Design review of an antibody Fv against a DUF1844 protein

The target was a DUF1844 domain-containing protein from Actinomycetota, and the sequence used may be just one domain of it.

Target sequence: MSGTSSDEARDIAEVPAVEVINTVAVHLLSAAAVKCGLADDPESQLDLDEARKLINALAGLVTASAPELGDHHARALRDGLRTVQLAFREASHFPDEPGKGPGEKWTGPVN

Starting Fv: VH: EVQLVESGGDLVKPGGSLKLSCAASRFTLWLFRVSWVRQTPDKRLEWVATIRAVEEKTYYPDSVKGRFTISRDNAKNTLYLQMSSLRSEDTAMYYCARSRGTYMDYWGQGTSVTVSS VL: DVVMTQTPLSLPVSLGDQASISCRSSQSLLTKKGINLLHWYLQKPGQSPKVLMYKASNRFSGVSDRFSGSGSGTDFTLKISRVEAEDLGVYFCSQSLKQPITFGAGTKLELK

Structure prediction before any mutation:
């Protein structure tokens, strides 16, 4: 009664594109939050250079895929993106000017 | 702007159970470490549960370990505290609090729990 | 557990006074990177606690520069240069270095 590894391979082959996109976006959110110092060990995990890359990638992904994701998924991802953009700004010693922060070329200034 | 709203506090008898909720708005809850902190009638603050940012790992002090369970529903953006085997010393105002790394930057208004026969 | 001891427990003041609140911990709160994991919260009457200061000396966003924090290791002080009515309430110190996270018993800042 074993075969769990072959079942997982088939599952990914049948996963809808919307679900794949959402999973990738959630991973980007998770990594960005850690690099913004929101997790359990902020002193060793804070890395705003890495956070900027992840937030830029997330913003581009969400913007490009929002029409395909549907309202429910797109709203949740935009809320998460705003959350990490604000967390990034709050962690910055010299915050970017409005419109110049990570992802803001896609979202506009974050308030 | 960030908002946390607790609910579900009640009067219960010793040995009883109660589930508290904390609805978060204007931020994505699972991206933060979030905790329950209670204020006893003598006004002292006591930490009672934490759920880790991103992962669902949980932590409790010895005073509630095995009786309380913190959880969250990411789709509802809501934190929970399931309390069981309640004792009179669990009587308190229960707050949910968001952590910014090592300190709690936003607290809700609290929900009152009274354990009395 | 790390014990947090606040003095005084009650601090009567007149508006315009300088106020000083002490917090001592049973263990050092200084990390290897030179950061003190000591935080201050203010609970105004009828409200929940709100963060005032973090990592001993950093003011939270929107907190008046009349507040200053100092100290290191086991001995910390919060000072208010000129007390205003909005400052009245209970001040708690807290440590986040070791679980369980612990709080002082509070210092009530009140009018004479």
């Amino acid at each position: 009664m074993s075969g769990t590894s072959s079942d997982e391979a088939r599952d990914i082959a049948e996963v809808p594109a919307v679900e794949v996109i959402n999973t990738v976006a959630v991973h980007l959110l998770s990594a960005a939050a850690v690099k913004c110092g929101l997790a359990d060990d902020p002193e060793s995990q804070l890395d705003l250079d890495e956070a900027r890359k992840l937030i830029n990638a997330l913003a581009g992904l969400v913007t490009a895929s929002a029409p395909e994701l549907g309202d429910h998924h797109a709203r949740a991802l935009r809320d998460g993106l705003r959350t990490v953009q604000l967390a990034f700004r709050e962690a910055s010693h010299f915050p970017d000017e409005p419109g110049k922060g990570p992802g803001e070329k896609w979202t506009g200034p974050v308030n | 702007e960030v908002q946390l709203v607790e609910s579900g506090g009640d009067l219960v008898k010793p040995g009883g159970s109660l589930k508290l909720s904390c609805a978060a708005s204007r931020f994505t809850l699972w991206l933060f470490r979030v905790s329950w902190v209670r204020q006893t009638p003598d006004k002292r603050l006591e930490w009672v549960a934490t759920i880790r940012a991103v992962e669902e790992k949980t932590y409790y002090p010895d005073s509630v370990k095995g009786r309380f369970t913190i959880s969250r529903d990411n789709a509802k953006n809501t934190l929970y505290l399931q309390m069981s085997s309640l004792r009179s010393e669990d009587t308190a105002m229960y707050y949910c609090a968001r952590s910014r790394g090592t300190y709690m930057d936003y607290w809700g208004q609290g929900t009152s729990v009274t354990v009395s026969s | 557990d790390v014990v947090m001891t606040q003095t005084p427990l009650s601090l009567p003041v007149s508006l315009g006074d300088q106020a000083s609140i002490s917090c001592r911990s049973s263990q050092s709160l200084l990390t290897k990177k030179g950061i003190n994991l000591l935080h201050w919260y203010l609970q105004k009457p009828g409200q929940s606690p709100k963060v005032l200061m973090y990592k001993a000396s950093n003011r939270f966003s929107g907190v008046s520069d009349r507040f200053s924090g100092s100290g290191s290791g086991t001995d910390f002080t919060l000072k208010i240069s000129r007390v205003e009515a909005e400052d009245l309430g209970v001040y708690f110190c807290s440590q986040s270095l070791k679980q369980p996270i612990t709080f002082g018993a509070g210092t009530k800042l009140e009018l004479k």

The site spanned two helical stretches, one bearing V26, L29, S30 and A33 and the other G80, T83 and E90, along with a loop carrying L38 and the acidic D40 and E43. Target residues have no prefix, while H: and L: mark the binder's heavy and light chains, each numbered sequentially. All structures and outcomes were computed predictions, not measurements.

Step 1. H:V54→M raised predicted binding far above that of the starting design. In CDR-H2, valine had touched only S30, whereas methionine also reached A33, V34 and A39. Its longer, flexible side chain probably covered a largely nonpolar patch beyond valine's reach. H:R100 also gained contact with L38, and this design became the current lead.

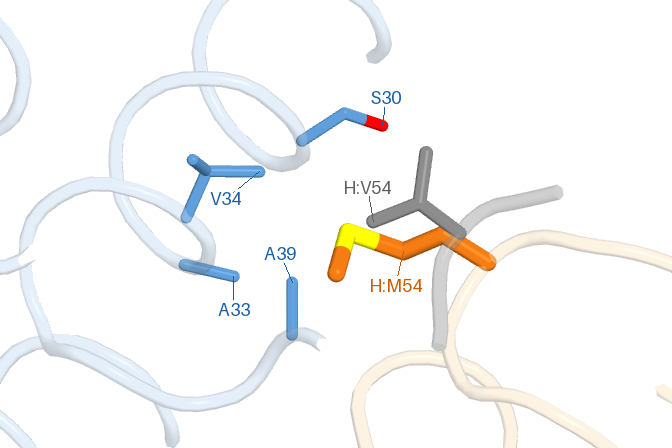
H:V54→M beside S30, A33, V34 and A39, with the old side chain gray, the new one orange and target residues blue. Each close-up shows one of several predicted models, with close polar atoms joined by dashes; some don't hold up in repeat predictions, and the text doesn't count them.

Step 2. With H:R100→V, the modelled interface was worse than the current lead's. This CDR-H3 arginine had rested against L38, A87 and E90, hydrogen-bonded to the A87 backbone and formed a salt bridge with E90. Valine only grazed G37 and L38, suggesting that reach and charge mattered. H:D105 no longer sat near the like-charged E90, but that apparently did not compensate.

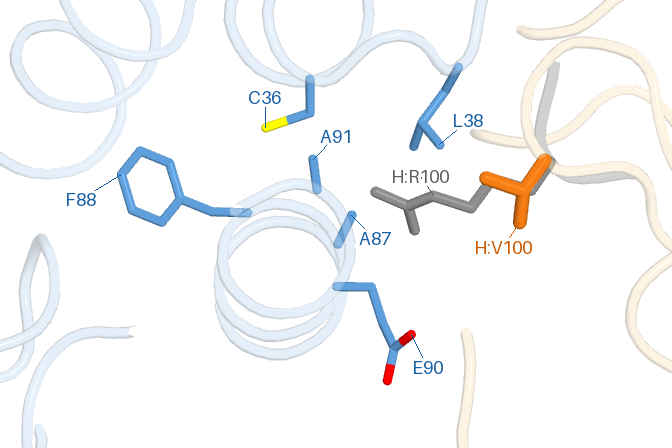
H:R100→V with L38, A87 and E90.

Step 3. When the binder carried H:M54→Y, its expected affinity fell sharply. No reliable bound arrangement emerged, so tyrosine's contacts were unknown. A broad, rigid ring may have been unable to follow the surface that methionine covered across S30, A33, V34 and A39.

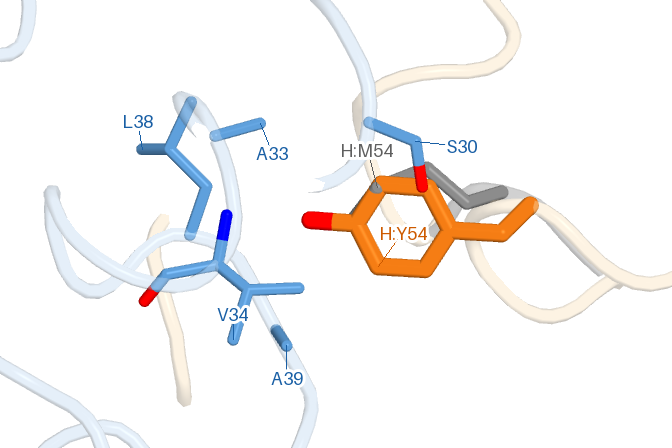
H:M54→Y near S30, A33, V34 and A39.

Step 4. The complex bearing H:T102→V was predicted to be tighter than the current lead's, and the swap was kept. Both residues lay against P42 from CDR-H3. Replacing a hydroxyl with a methyl group preserved the branched shape and plausibly gave the proline ring a better nonpolar partner.

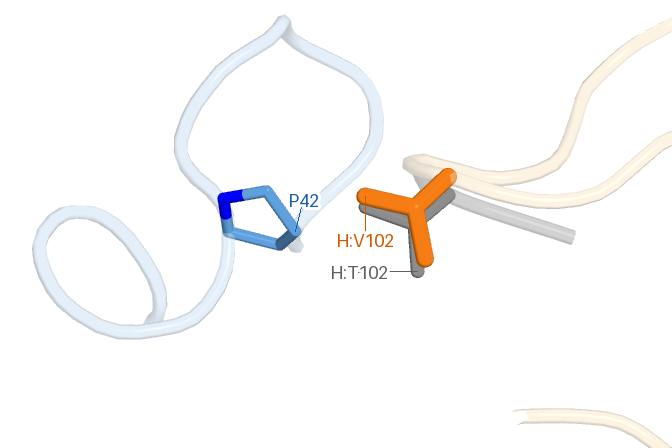
H:T102→V beside P42.

Step 5. The binder with H:L31→T was predicted to stick far less well than the current lead. Leucine in CDR-H1 had spanned L29 and T83, linking the two helical stretches. The variant could not be placed with confidence; threonine was probably too short and polar for that role.

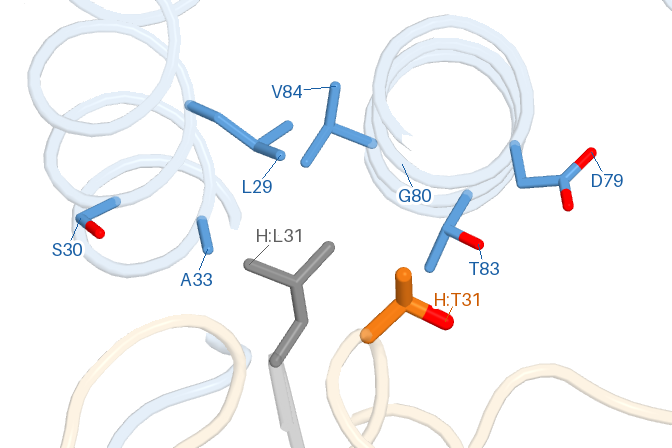
H:L31→T among L29, A33, G80 and T83.

Step 6. H:F27→L + H:T28→S + H:F32→N + H:R52→T sent computed binding far down, leaving no dependable structure. H:T28 had hydrogen-bonded with G80 and T83, H:F32 had lain against L38 and T83, and H:R52 had paired with D40, while H:F27 only brushed T83. Losing the ring at H:F32 was one plausible cause, but no swap was isolated.

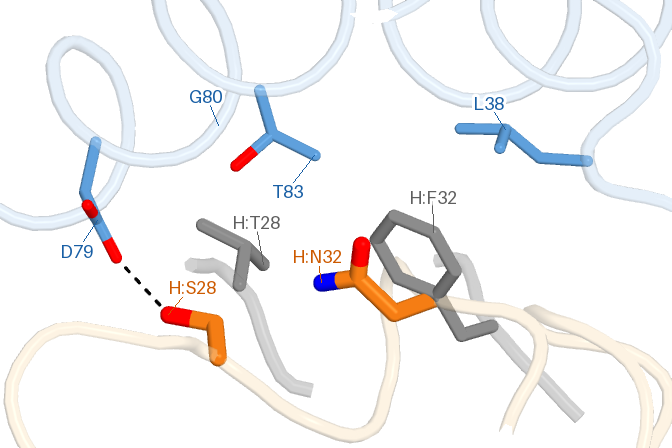
H:T28→S + H:F32→N with L38, G80 and T83.

Step 7. For H:R26→P + H:R33→P + H:M54→Y + L:K55→Q, the predicted interface was far poorer and its geometry uncertain. The current lead had a backbone hydrogen bond from H:R26 to R82, and salt bridges from H:R33 to D40 and L:K55 to E43. Prolines could have distorted CDR-H1, although the tyrosine alone had already caused a large loss.

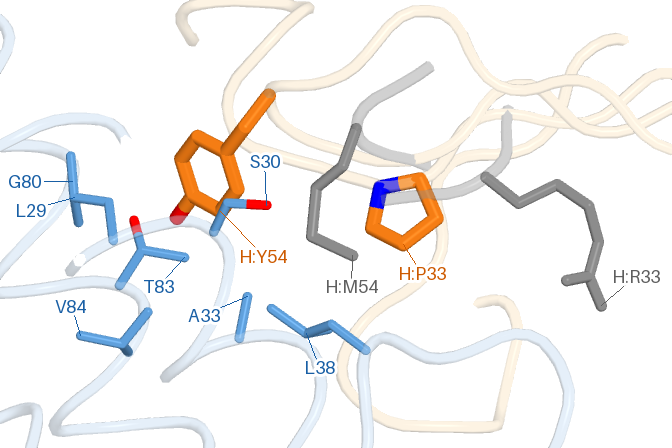
H:M54→Y + H:R33→P with S30, A33, L38 and T83.

Step 8. With H:T28→R on the binder, expected affinity dropped steeply. Threonine had donated a hydrogen bond to the G80 backbone and nestled against T83, to which its own backbone also bonded. The variant's placement was unresolved, but arginine was probably too large for such a close approach.

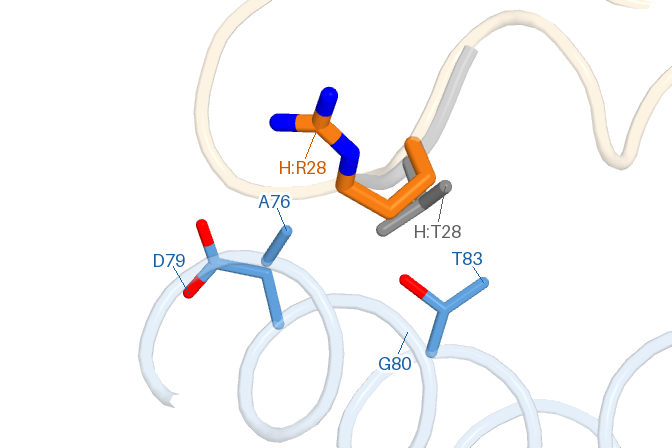
H:T28→R near D79, G80 and T83.

Step 9. The complex with H:W30→I + H:M54→Y + H:R100→K + L:I35→Y was modelled as far looser, without a trustworthy arrangement. The swaps replaced the tryptophan covering V26 and L29, the arginine engaging A87 and E90, and the isoleucine against E43. Their separate costs were unknown, since the damaging H:M54→Y was also present.

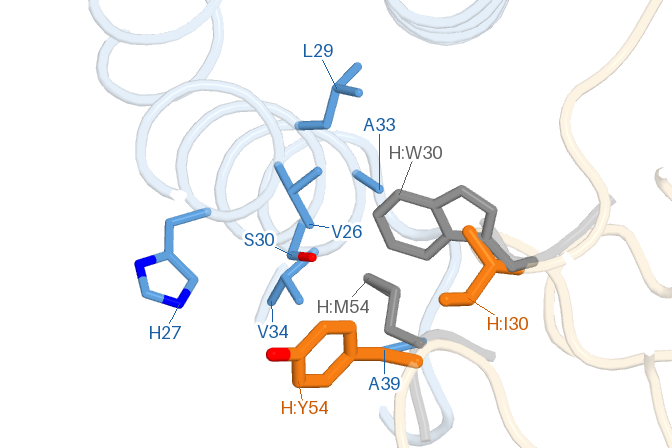
H:M54→Y + H:W30→I, overlaid on the earlier design's pose, with V26, L29, S30 and A33.

Step 10. The binder bearing H:R33→G + H:R52→K + H:K57→E + L:Q99→Y was predicted to stick better and became the current lead. Both arginine salt bridges to D40 disappeared: H:K52 rested against that residue and H:G33 scarcely reached it. The other two positions made no lasting contact before or after. H:M54 added L38, and L:K32 met E43 with packing and a backbone hydrogen bond, while H:V102 left P42 and L:I35 left E43. The binder may have settled better around the loop, though no single swap could be credited.

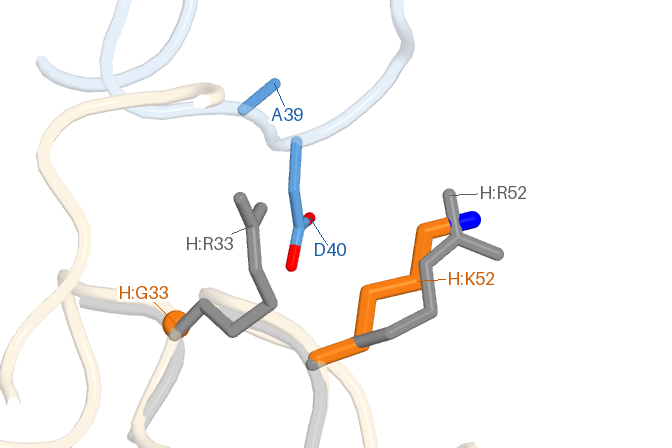
H:R33→G + H:R52→K beside A39 and D40.

Step 11. H:E56→D left predicted binding about level, and the current lead stayed. Neither acid held a steady contact with the target, so shortening this CDR-H2 side chain while keeping its charge apparently mattered little.

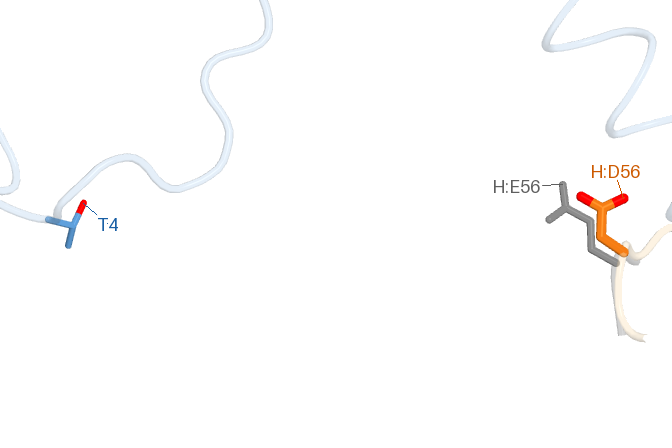
H:E56→D with T4.

Step 12. The computed interface for H:L31→Y was far worse than the current lead's. Tyrosine kept L29 but exchanged T83 for A33. Nearby, H:T28 lost its bond to G80 and H:W30 lost V26 and L29; elsewhere, H:D105 approached the like-charged E90. The larger ring seemed to have dislodged its CDR-H1 neighbours.

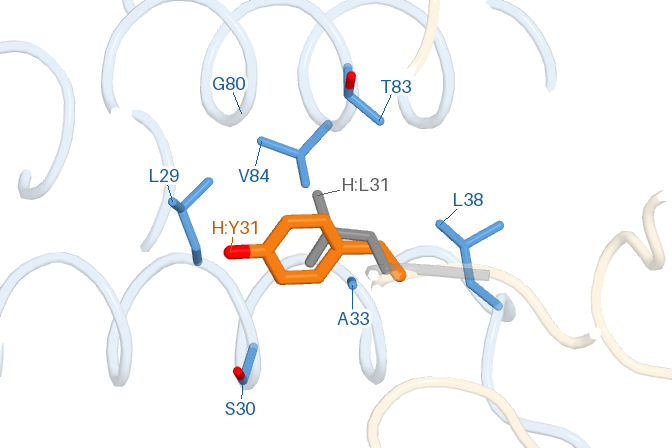
H:L31→Y among L29, A33, G80 and T83.

Step 13. When the binder carried H:R26→N + H:L31→K + H:R100→I + L:T31→W, predicted affinity fell heavily and no clear binding mode remained. Lysine put a charge where leucine had spanned L29 and T83, isoleucine could not pair with E90, and tryptophan added bulk where threonine had met E43. Any of these, or the change beside R82, could have contributed.

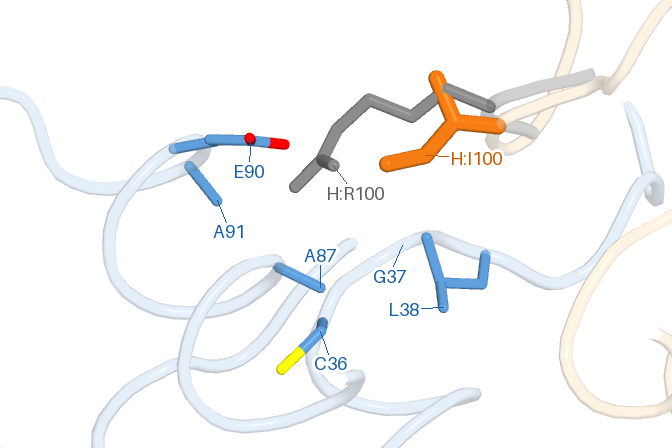
H:R100→I, superimposed on the earlier design's pose, with L38, A87 and E90.

Step 14. The complex bearing H:F27→R + H:L31→Y + H:F32→R + L:K33→Q was predicted to be much looser, and its structure was doubtful. Besides repeating the unfavorable tyrosine, it replaced the phenylalanines near T83 with charged residues. L:K33 had bonded to the E43 backbone and touched Q45, but the effect of its swap could not be separated.

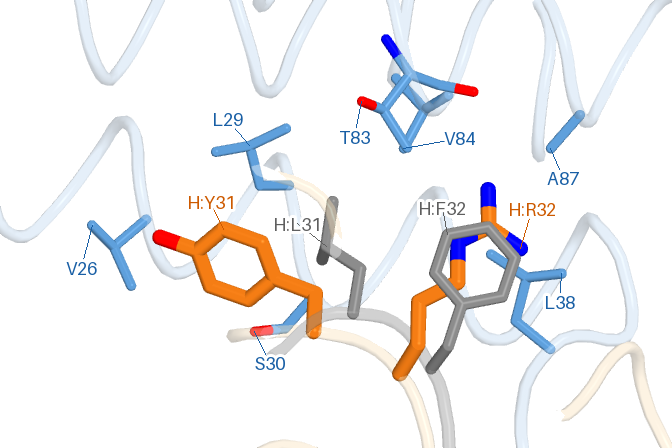
H:L31→Y + H:F32→R, laid over the earlier design's pose, with L29, L38 and T83.

Step 15. The binder with H:F32→H + H:E56→S + H:G101→E + L:L37→M was expected to hold the target far less well. Histidine kept L38 but lost T83, methionine retained P42, and serine made no steady contact. Where glycine had skimmed the loop, glutamate touched G37 and L46 and bonded backbone to backbone with G37. H:V102 gained contacts with D40 and H:L31 with G80, but H:K52 left D40 and L:K33 lost its bond to E43. These mixed changes did not clearly explain so large a decline.

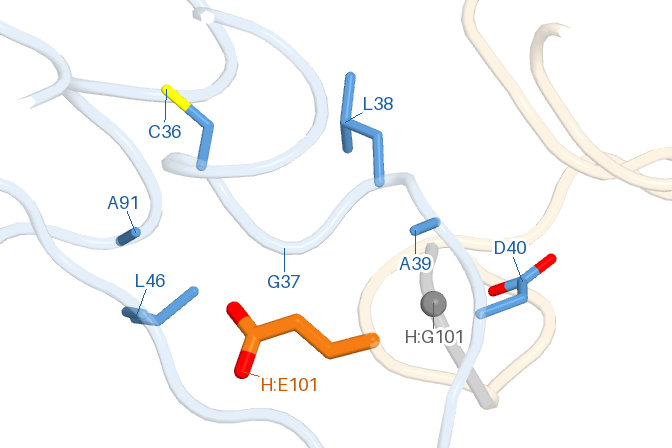
H:G101→E near G37, L38, D40 and L46.

Step 16. H:M54→E drove modelled binding far below the current lead's. Glutamate touched and hydrogen-bonded to S30 but gave up A33, V34, L38 and A39. Elsewhere, L:Y99 bonded to D40 and H:D105 came near E90. The new hydrogen bonds apparently could not replace methionine's nonpolar coverage.

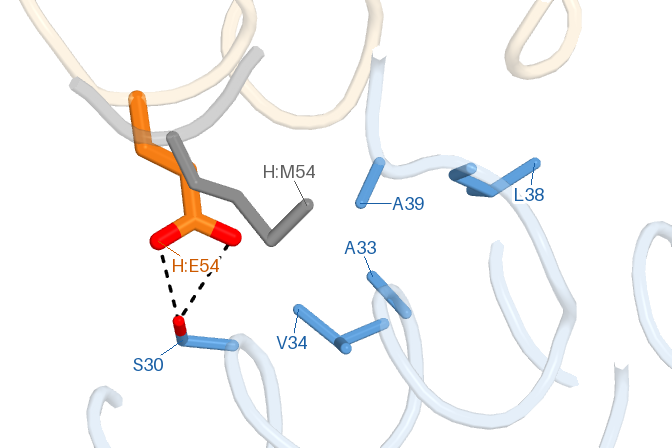
H:M54→E with S30, A33, V34, L38 and A39.

Step 17. With H:E55→I, the predicted interface was far worse, and the binder could not be reliably positioned. This CDR-H2 glutamate had made no persistent contact with the target, so the contacts offered no explanation.

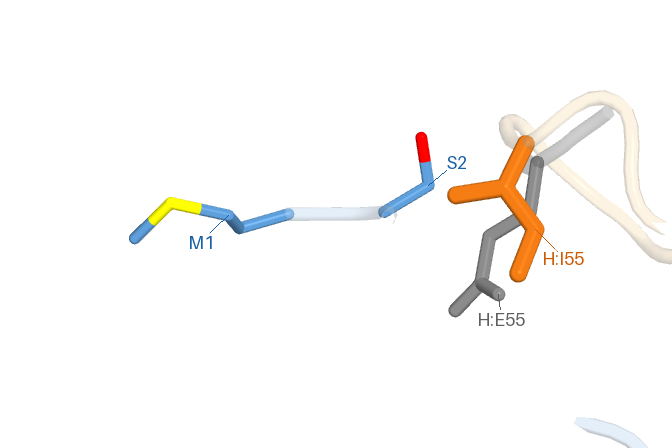
H:E55→I, overlaid on the earlier design's pose, with M1 and S2.

Step 18. With H:R26→Q + H:W30→F + H:F32→Y + L:L97→I, expected affinity fell sharply and the bound geometry was unsettled. H:R26 had bonded to R82 through its backbone, and L:L97 had only grazed P42. A smaller ring over V26 and L29, or an added hydroxyl near L38 and T83, might have spoiled the fit, but neither was tested alone.

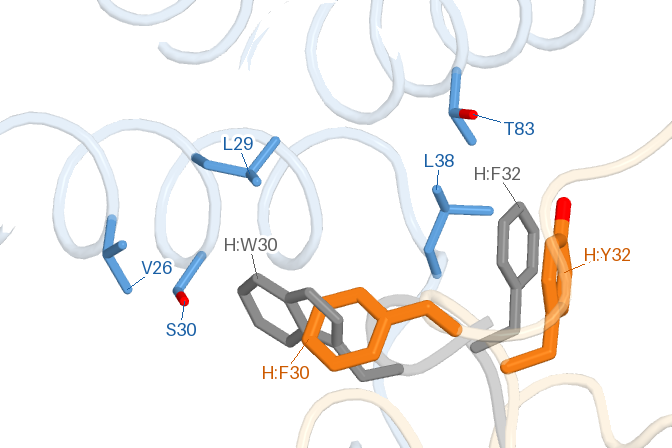
H:F32→Y + H:W30→F with V26, L29, L38 and T83.

The best design came from step 10 and carried H:R33→G + H:R52→K + H:V54→M + H:K57→E + H:T102→V + L:Q99→Y. It was predicted to bind far better than the starting Fv, with a confidently modelled interface.

Final Fv: VH: EVQLVESGGDLVKPGGSLKLSCAASRFTLWLFGVSWVRQTPDKRLEWVATIKAMEEETYYPDSVKGRFTISRDNAKNTLYLQMSSLRSEDTAMYYCARSRGVYMDYWGQGTSVTVSS VL: DVVMTQTPLSLPVSLGDQASISCRSSQSLLTKKGINLLHWYLQKPGQSPKVLMYKASNRFSGVSDRFSGSGSGTDFTLKISRVEAEDLGVYFCSQSLKYPITFGAGTKLELK

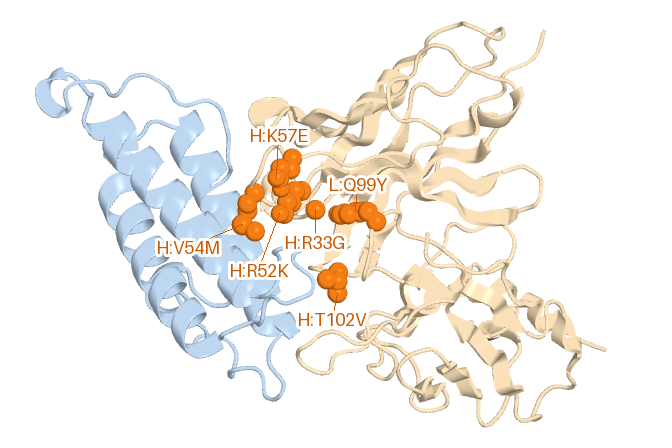
The whole final complex, with the target pale blue, the binder pale orange and side chains that differ from the start as orange spheres.

The predictions favored a long, flexible, nonpolar side chain at H:54, covering S30, A33, V34, L38 and A39; methionine far outperformed valine, tyrosine and glutamate. They also favored a small hydrogen-bonding threonine at H:28 against G80 and T83, a medium-sized aliphatic leucine at H:31 between L29 and T83, and arginine at H:100 reaching A87 and E90. Valine was preferred to threonine at H:102, although its P42 contact did not persist. H:W30 and H:F32 supplied aromatic packing and CDR-L1 met P42, E43 and Q45, but these were changed only in combination, so their requirements were less certain. Salt bridges to D40 appeared dispensable in at least one combination.

The predictions argued against bulk at H:28, a short polar residue or a large ring at H:31, a ring or an acid at H:54, and a short nonpolar residue at H:100. They also favored glutamate over isoleucine at H:55, a warning that a position without steady contacts was not necessarily free to change.